# Nanobody substitutions against a DUF3343 domain-containing protein

A tyrosine on a helix marked this site on a DUF3343 domain-containing protein from unclassified Bacillota, and all three binding loops (CDRs) of the starting nanobody met it. Every structure here was computed, and every verdict on binding came from a predicted rating of the interface, with nothing measured.

Target sequence: MFSYLFTFRSQTAAQSGRRILYEAGLWTQLRRAPQEVSSLGCTWGVYVEGADGVHAAQLLRAWSSPVSGAYRVHPNGFLEKAQL

Starting nanobody: EVQLVESGGGLVQPGGSLRLSCAASGFTFSDSDMAWFRQAPGKEREGVSGIQIRVGSTYYADSVKGRFTISSDNAKNTVYLQMNSLRPEDTAVYYCARLGPDGYSSIDEDDYDYWGKGTLVTVSS

Predicted structure:
């Protein structure tokens, strides 16, 4: 289940973040970010599986990826701001 | 030339099993990421399972977790999908695909550059 979401202000930034996670063997999905966390409709989301959320945050931070937000995605779709 | 040839599809009753094979040629198999996608009639193609062959990392869609197993055999350049406890909802054409050079750890179909022709799986009572 893709239960963590990292947001980025551009598709290019999101793709760069995906590459970082791929090099570490993680699986992702790239989507437009949900409207409730989207700024000006330009925000992109990289979703990772729940078991990988902490590791993904550490990797993105270590490579200075410009993450604009981090959220846990609940089964009902509710987004909870994450402390990673 | 890159070729991906799926086989193993067929008609099976609910609760049955099938094993799909994807024979690959024309590229360095052991350095590749591969995935199975499926498309049911009238629906968009969706990711089912993926494998990063070099590192052994695997992915499963929630709808197939615990029922399907992806694996590879580097000696045969082949990726397998073992499908157990099949349901009518699993009826689809199953495609094998290779991750393109600009695709990163994704189950997004746009990141895959070569596709097989597909093998039909029908689960019907």
């Amino acid at each position: 289940m893709f239960s963590y979401l990292f947001t980025f202000r551009s598709q290019t930034a999101a793709q760069s973040g995906r590459r970082i996670l791929y090099e570490a063997g993680l699986w992702t999905q790239l989507r437009r970010a949900p409207q409730e966390v989207s700024s000006l409709g330009c925000t992109w989301g990289v979703y990772v599986e729940g078991a990988d959320g902490v590791h993904a945050a550490q990797l993105l931070r270590a490579w200075s990826s410009p993450v604009s937000g981090a959220y846990r995605v609940h089964p009902n779709g509710f987004l909870e701001k994450a402390q990673l | 030339e890159v070729q991906l040839v799926e086989s193993g599809g067929g008609l099976v009753q609910p609760g049955g099993s099938l094993r799909l094979s994807c024979a690959a040629s024309g590229f360095t198999f052991s350095d590749s990421d591969m995935a199975w996608f499926r498309q049911a009639p009238g629906k968009e193609r969706e990711g089912v399972s993926g494998i990063q062959i070099r590192v052994g990392s695997t992915y499963y869609a929630d709808s197939v977790k615990g029922r399907f197993t992806i694996s590879s055999d580097n000696a045969k350049n082949t990726v397998y999908l073992q499908m157990n406890s099949l349901r009518p909802e699993d009826t689809a054409v199953y495609y094998c695909a290779r991750l393109g050079p600009d695709g990163y750890s994704s189950i997004d179909e746009d990141d895959y550059d070569y596709w097989g022709k597909g093998t039909l799986v029908t689960v019907s009572s």

In sequential numbering along each chain, that tyrosine was the target's Tyr22. Arg18 and Arg19 lay about a helical turn before it, and a loop carrying Trp27 led on to a strand bearing Arg31. Each variant was made from the incumbent, the best design so far, and compared with it. All substitutions were in the binder.

## Q52P+Y104K

Q52P+Y104K ranked far lower than the starting design. In CDR2, Gln52 had rested against target Tyr22, Gly25 and Trp27 and hydrogen-bonded to the Leu26 backbone, while Tyr104 in CDR3 had covered target Arg18, Arg19 and Tyr22. The variant could not be placed reliably. Proline cannot donate a hydrogen bond and lysine may have been repelled by the arginines, so either could have been responsible.

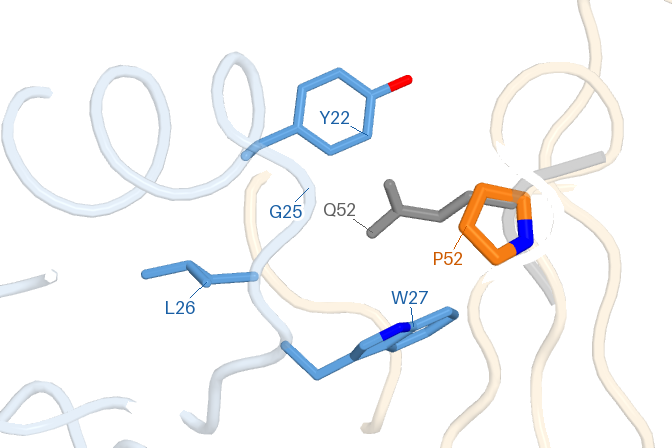
Q52P overlaid on the incumbent's pose, with the old side chain gray, the new one orange, and target Tyr22, Gly25, Leu26 and Trp27 blue. These views use one predicted model apiece and draw its polar contacts as dashes; the text goes by what most predictions agree on, which may be fewer bonds.

## Y104G+I107T

With Y104G+I107T, the modelled interface deteriorated sharply. Glycine removed the ring that had lain on the target helix, and threonine put a smaller, polar group where Ile107 had touched target Gln29. No dependable pose emerged, plausibly because too much packing surface was gone.

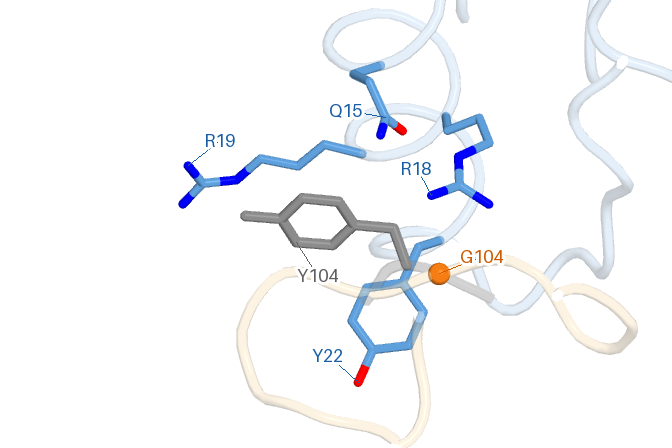
Y104G overlaid on the incumbent's pose, near target Arg18, Arg19 and Tyr22.

## I51L+S106G

I51L+S106G was superior by the score and became the incumbent. Position 51 only grazed target Trp27 with either side chain. Ser106 had hydrogen-bonded to target Arg18, whereas glycine merely brushed Arg18, Trp27 and Thr28. These contacts did not explain the gain, although glycine may have let CDR3 settle more comfortably.

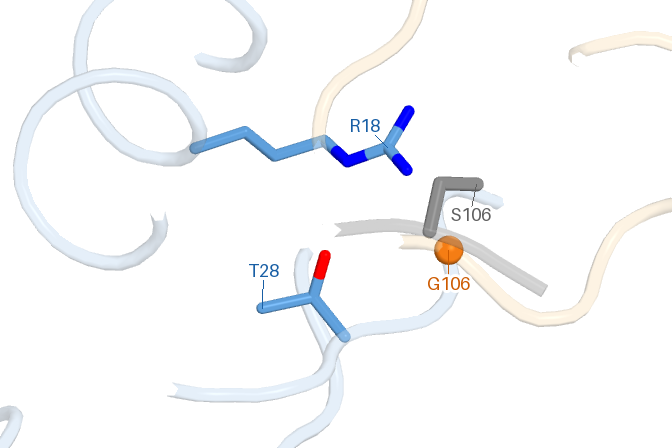
S106G beside target Arg18 and Thr28.

## T58Y+G103T

T58Y+G103T was expected to reduce affinity greatly. Thr58 had made only glancing contact with target Trp27, and Gly103 had no consistent partner. Both substitutions added bulk, but the variant's placement was uncertain and the old contacts offered no explanation.

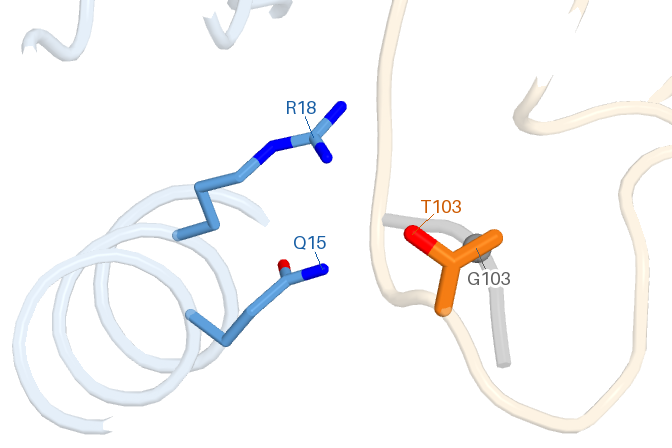
G103T with target Gln15 and Arg18.

## T58Y+L99A

The modelled interaction also became much weaker with T58Y+L99A. Thr58 had skimmed target Trp27, and Leu99, at the base of CDR3, had skimmed target Tyr22. No reliable complex was predicted. Tyr58 was common to this variant and the previous one, but neither tested it alone.

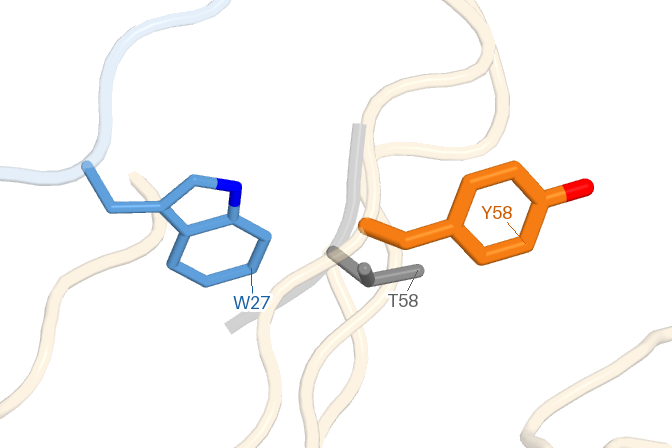
T58Y with target Trp27.

## Q52R+G106S

Q52R+G106S ranked lower than the incumbent. Arg52 stayed against target Tyr22 and hydrogen-bonded to its backbone, but gave up glutamine's contacts with Gly25, Leu26 and Trp27. The binder's Ser57 also stopped packing against target Gly25, and the restored Ser106 did not recover its bond to target Arg18. A looser hold on the target loop or the loss of glycine could have accounted for the decline.

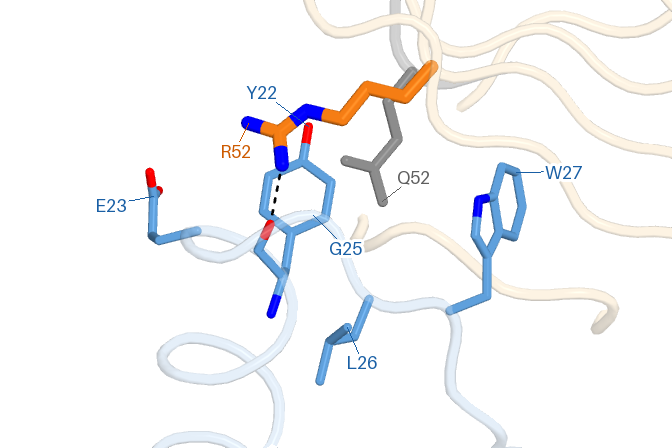
Q52R among target Tyr22, Glu23, Gly25, Leu26 and Trp27.

## Y59F+L99F

By the score, Y59F+L99F was inferior. Tyr59 had lain against target Phe2, Trp27 and Glu49, and without its hydroxyl the ring kept only the latter two. Phe99 made no lasting contact, and the binder's Asp108 lost its hydrogen bond to the target's Leu30 backbone. The larger side chain at 99 may have shifted CDR3, though the two effects could not be separated.

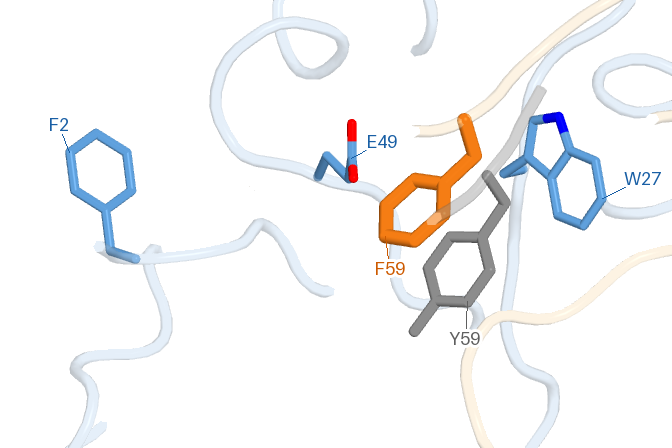
Y59F beside target Phe2, Trp27 and Glu49.

## L99A+G103T

The modelled interface improved with L99A+G103T, and both substitutions were carried forward. Ala99 lost leucine's faint contact with target Tyr22, while Thr103 picked one up. The larger changes lay elsewhere. The binder's Arg54 and Val55 now packed against Tyr22, although Gln52 left target Gly25, Tyr104 stopped packing against target Arg18, and Ser105 lost a backbone bond to target Thr28.

This suggested that the loops had resettled around the target tyrosine. Each substitution had fared badly alongside T58Y, so those pairings had been a poor guide to this one.

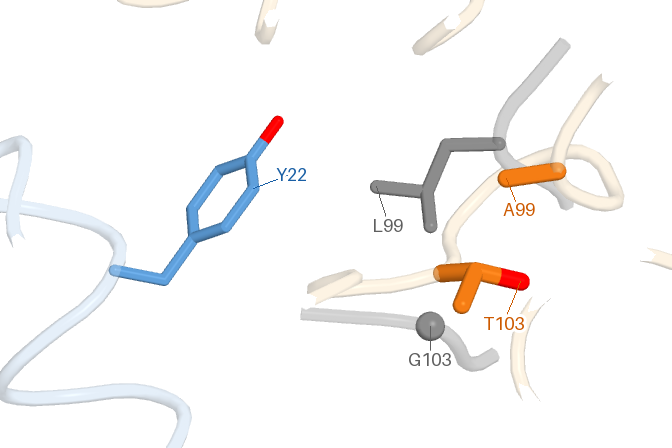
L99A+G103T with target Tyr22.

## T103M+G106V

T103M+G106V fell far below the new incumbent in rank. Thr103 had lightly touched target Tyr22, and Gly106 had sat close to target Arg18, Trp27 and Thr28. No trustworthy pose was found. Branched valine may have been too bulky or stiff for that stretch of CDR3, but the longer methionine could also have interfered.

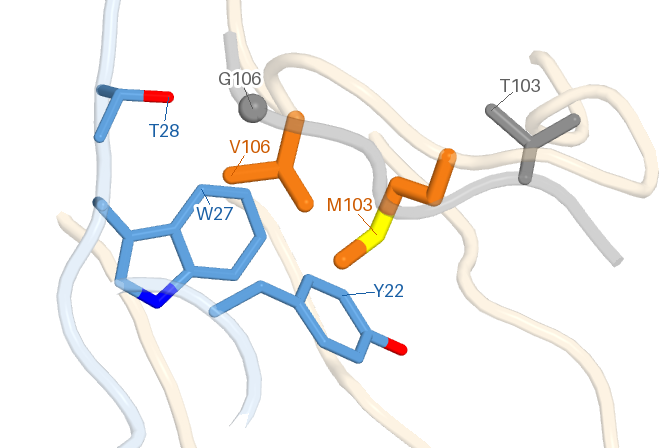
T103M+G106V overlaid on the incumbent's pose, near target Tyr22, Trp27 and Thr28.

## T58I+Y59K

T58I+Y59K made the modelled interaction much weaker. The backbone hydrogen bond from position 58 to target Trp27 disappeared. Lys59 still touched Trp27 and formed a salt bridge with target Glu49, but lacked tyrosine's contact with target Phe2. In the binder's framework, Lys65 lost its own bridge to Glu49, and Asp62 let go of target Met1.

The new lysine thus seemed to replace an existing charge pair at the cost of aromatic packing. Gains between Arg54 and target Glu23, and between Tyr104 and target Arg18, did not compensate.

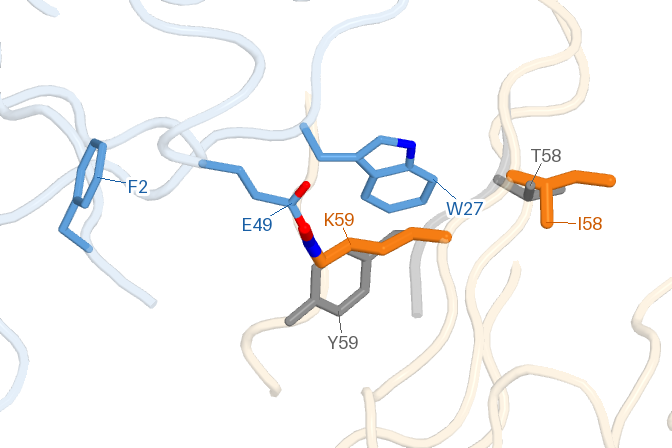
T58I+Y59K beside target Phe2, Trp27 and Glu49.

## I53L+T58Y

I53L+T58Y was expected to enhance affinity and took over as the incumbent. Position 53 had no regular contact before or after, and Tyr58 only brushed target Trp27, without the backbone bond that Thr58 had made. The binder's Arg54 traded packing against target Tyr22 for a salt bridge with Glu23, and the Thr103 backbone gained a hydrogen bond to target Arg18.

The benefit was probably indirect, through loop positioning. Tyr58 had appeared in two much poorer variants, so its effect may have depended on the surrounding sequence, or Leu53 may have supplied the gain.

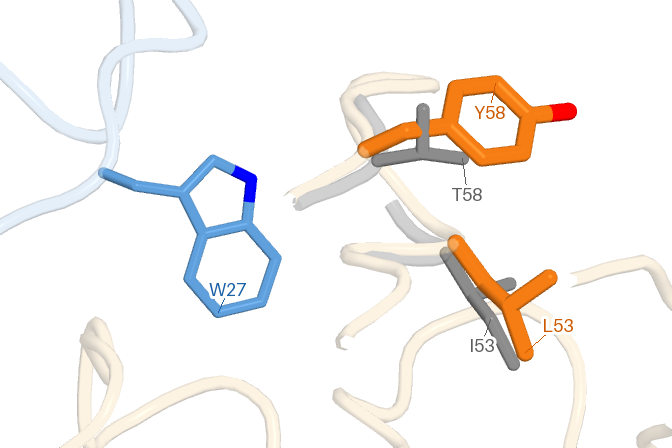
I53L+T58Y with target Trp27.

## D33W+S105R

D33W+S105R proved far inferior by the score. Asp33 in CDR1 had both touched and hydrogen-bonded to target Tyr22, while Ser105 had lightly met target Arg18, Tyr22 and Trp27. The prediction gave no convincing arrangement. Tryptophan removed a compact hydrogen-bond acceptor, and arginine added bulk and positive charge near Arg18, either of which could have been disruptive.

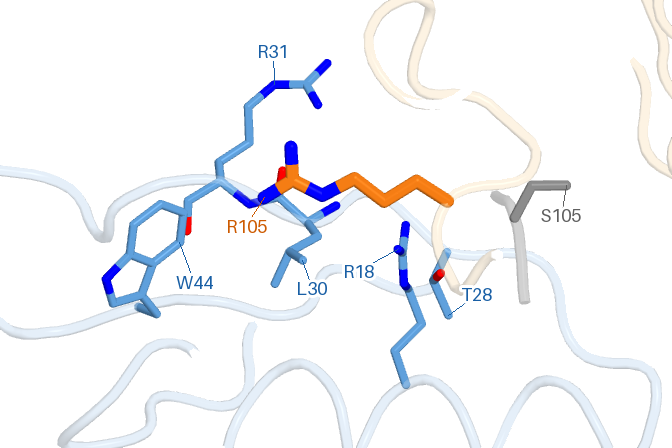
S105R overlaid on the incumbent's pose, near target Arg18, Thr28, Leu30, Arg31 and Trp44.

## T103L+I107P

After T103L+I107P, the modelled interface deteriorated severely. Ile107 had nestled against target Phe2, Trp27 and Gln29, with its backbone hydrogen-bonded to Thr28 and Gln29. Proline has no backbone NH and would probably have upset that pairing. With no reliable pose, an effect of Leu103 on the backbone bond to target Arg18 could not be excluded.

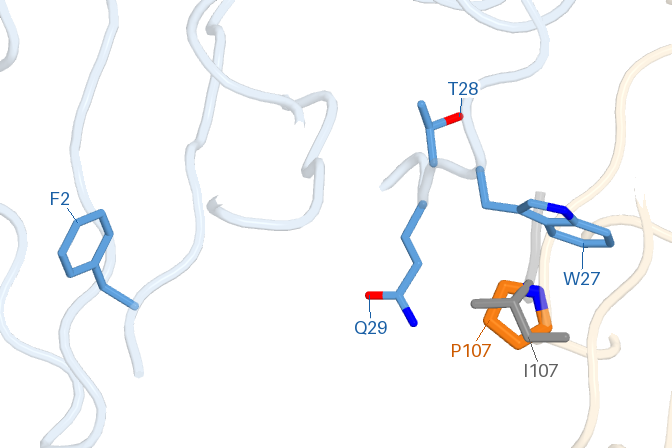
I107P with target Phe2, Trp27, Thr28 and Gln29.

## Q52R+G100E

Q52R+G100E left the ranking essentially unchanged, and the incumbent stayed. This time Arg52 kept the packing against target Tyr22 and Trp27 and added a hydrogen bond to the Leu26 backbone. Position 100 still had no stable partner. The new bond may have been offset by losses along CDR2, where Arg54 lost its bridge to target Glu23, and Val55 and Ser57 their packing against target Tyr22 and Gly25, respectively.

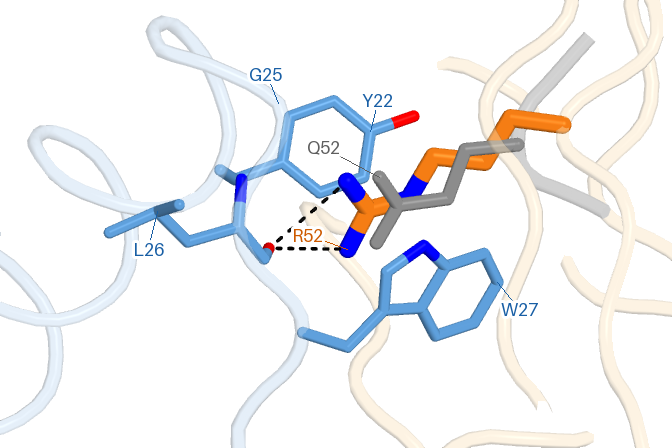
Q52R beside target Tyr22, Gly25, Leu26 and Trp27.

## R54K+S105Y

A large reduction in affinity was expected from R54K+S105Y. Lysine kept the charge that Arg54 had offered target Glu23, but with less reach. Tyrosine put a large ring where serine had just fitted beside target Arg18, Tyr22 and Trp27. The binder's position was unresolved, though crowding at 105 would also have fitted the earlier result with arginine there.

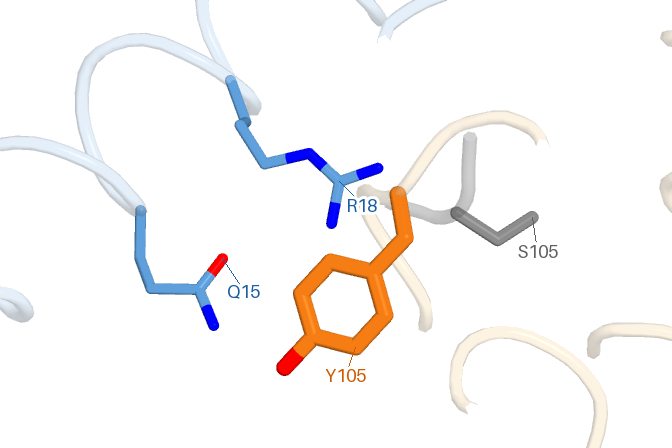
S105Y with target Gln15 and Arg18.

## Y104F+D111N

Y104F+D111N ranked far lower. Tyr104 had packed against target Arg19 and Tyr22 and hydrogen-bonded to Arg19, while Asp111 had formed a salt bridge with target Arg18. The substitutions nearly preserved shape but removed a hydroxyl and a charge, and no credible pose remained. This suggested that at least one of these polar links to the arginines mattered.

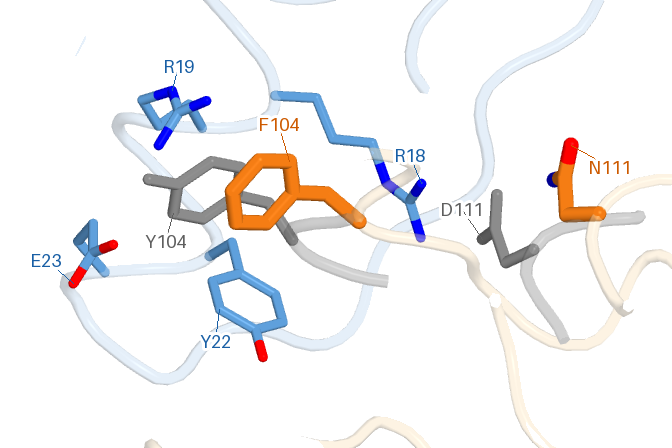
Y104F+D111N with target Arg18, Arg19, Tyr22 and Glu23.

## S57I+D108F

With S57I+D108F, the modelled interaction weakened drastically. Ser57 had hydrogen-bonded to target Trp27 and the Gly25 backbone. Asp108 had bridged target Arg18 and Arg31, touched Gln29 and bonded to the Leu30 backbone. Neither hydrophobic replacement could supply those polar bonds, a likely reason why the variant found no clear placement.

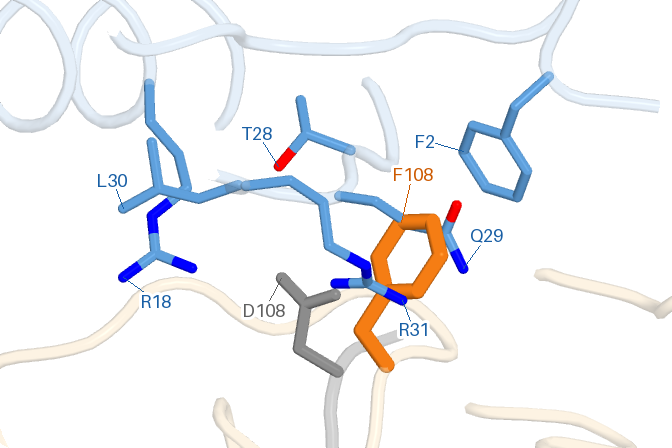
D108F overlaid on the incumbent's pose, near target Arg18, Gln29, Leu30 and Arg31.

## G106A+D108S

G106A+D108S was greatly inferior by the score. Serine kept position 108 polar but removed the charge that had paired with target Arg18 and Arg31, and alanine added a methyl group where glycine had skirted target Arg18, Trp27 and Thr28. The pose was again uncertain. Charge loss was a plausible cause, although every variant that replaced Gly106 had also ranked lower.

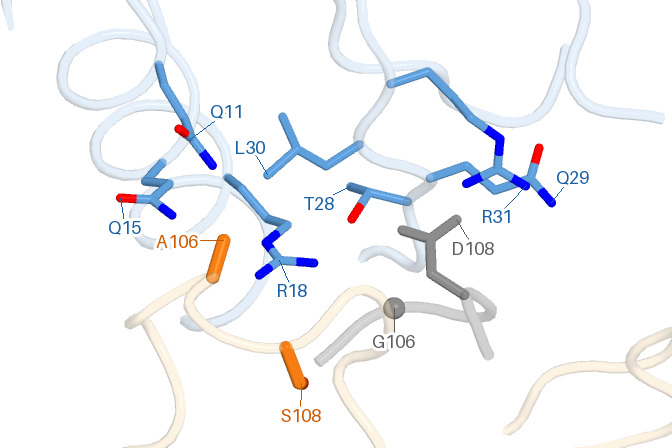
G106A+D108S overlaid on the incumbent's pose, near target Arg18, Thr28, Gln29, Leu30 and Arg31.

## D33P+Y58F

D33P+Y58F caused a steep deterioration in the modelled interface. Proline removed the carboxylate that had bonded to target Tyr22 and may have distorted CDR1, whereas phenylalanine trimmed a residue only marginally in contact with target Trp27. That made position 33 the likelier cause, but no firm pose or single substitution confirmed it.

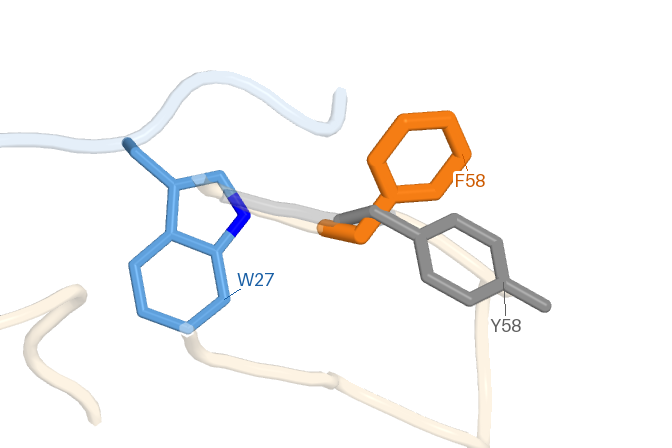
Y58F overlaid on the incumbent's pose, near target Trp27.

## I51L+I53L+T58Y+L99A+G103T+S106G

The best design overall was the incumbent established by I53L+T58Y, which also carried I51L+S106G and L99A+G103T. It ranked far higher than the start, and its interface was predicted with confidence.

Final nanobody: EVQLVESGGGLVQPGGSLRLSCAASGFTFSDSDMAWFRQAPGKEREGVSGLQLRVGSYYYADSVKGRFTISSDNAKNTVYLQMNSLRPEDTAVYYCARAGPDTYSGIDEDDYDYWGKGTLVTVSS

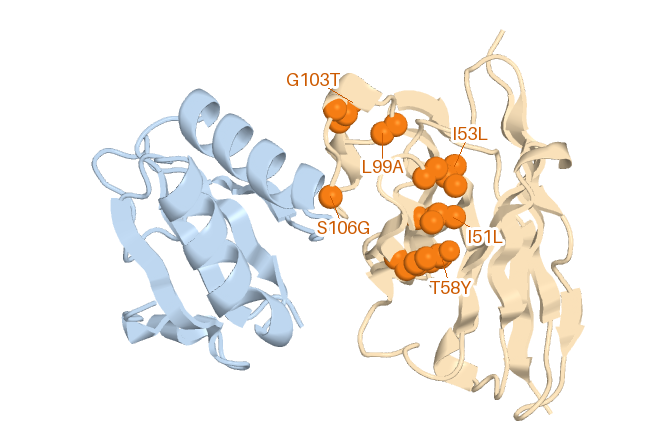
The final complex, with the target pale blue, the binder pale orange and side chains that differ from the start as orange spheres.

## What the predictions favored

On the target helix, the predictions favored packing combined with specific polar partners. The binder's Asp33, Gln52, Val55 and Tyr104 surrounded target Tyr22, with Asp33 hydrogen-bonding to it and Tyr104 to target Arg19. Acidic side chains at binder positions 108 and 111 met target Arg18, Asp108 also reached target Arg31, and the binder's Arg54 paired with target Glu23.

Around target Trp27 and Phe2, the favored binder offered a small hydroxyl side chain at 57, tyrosine at 59, and a hydrophobic residue at 107 whose backbone could pair with target Thr28. Framework Asp62 and Lys65 extended the interface to target Met1 and Glu49.

The predicted gains came from paired substitutions at positions with little direct contact, along with glycine at 106. Variants were disfavored when they removed the acids at 33, 108 or 111, replaced Tyr59 or Tyr104, enlarged 105 or 106, or put proline at 33, 52 or 107. Because substitutions always came in pairs, each preference remained an inference, but together they favored keeping the main contacts and adjusting the residues that support them.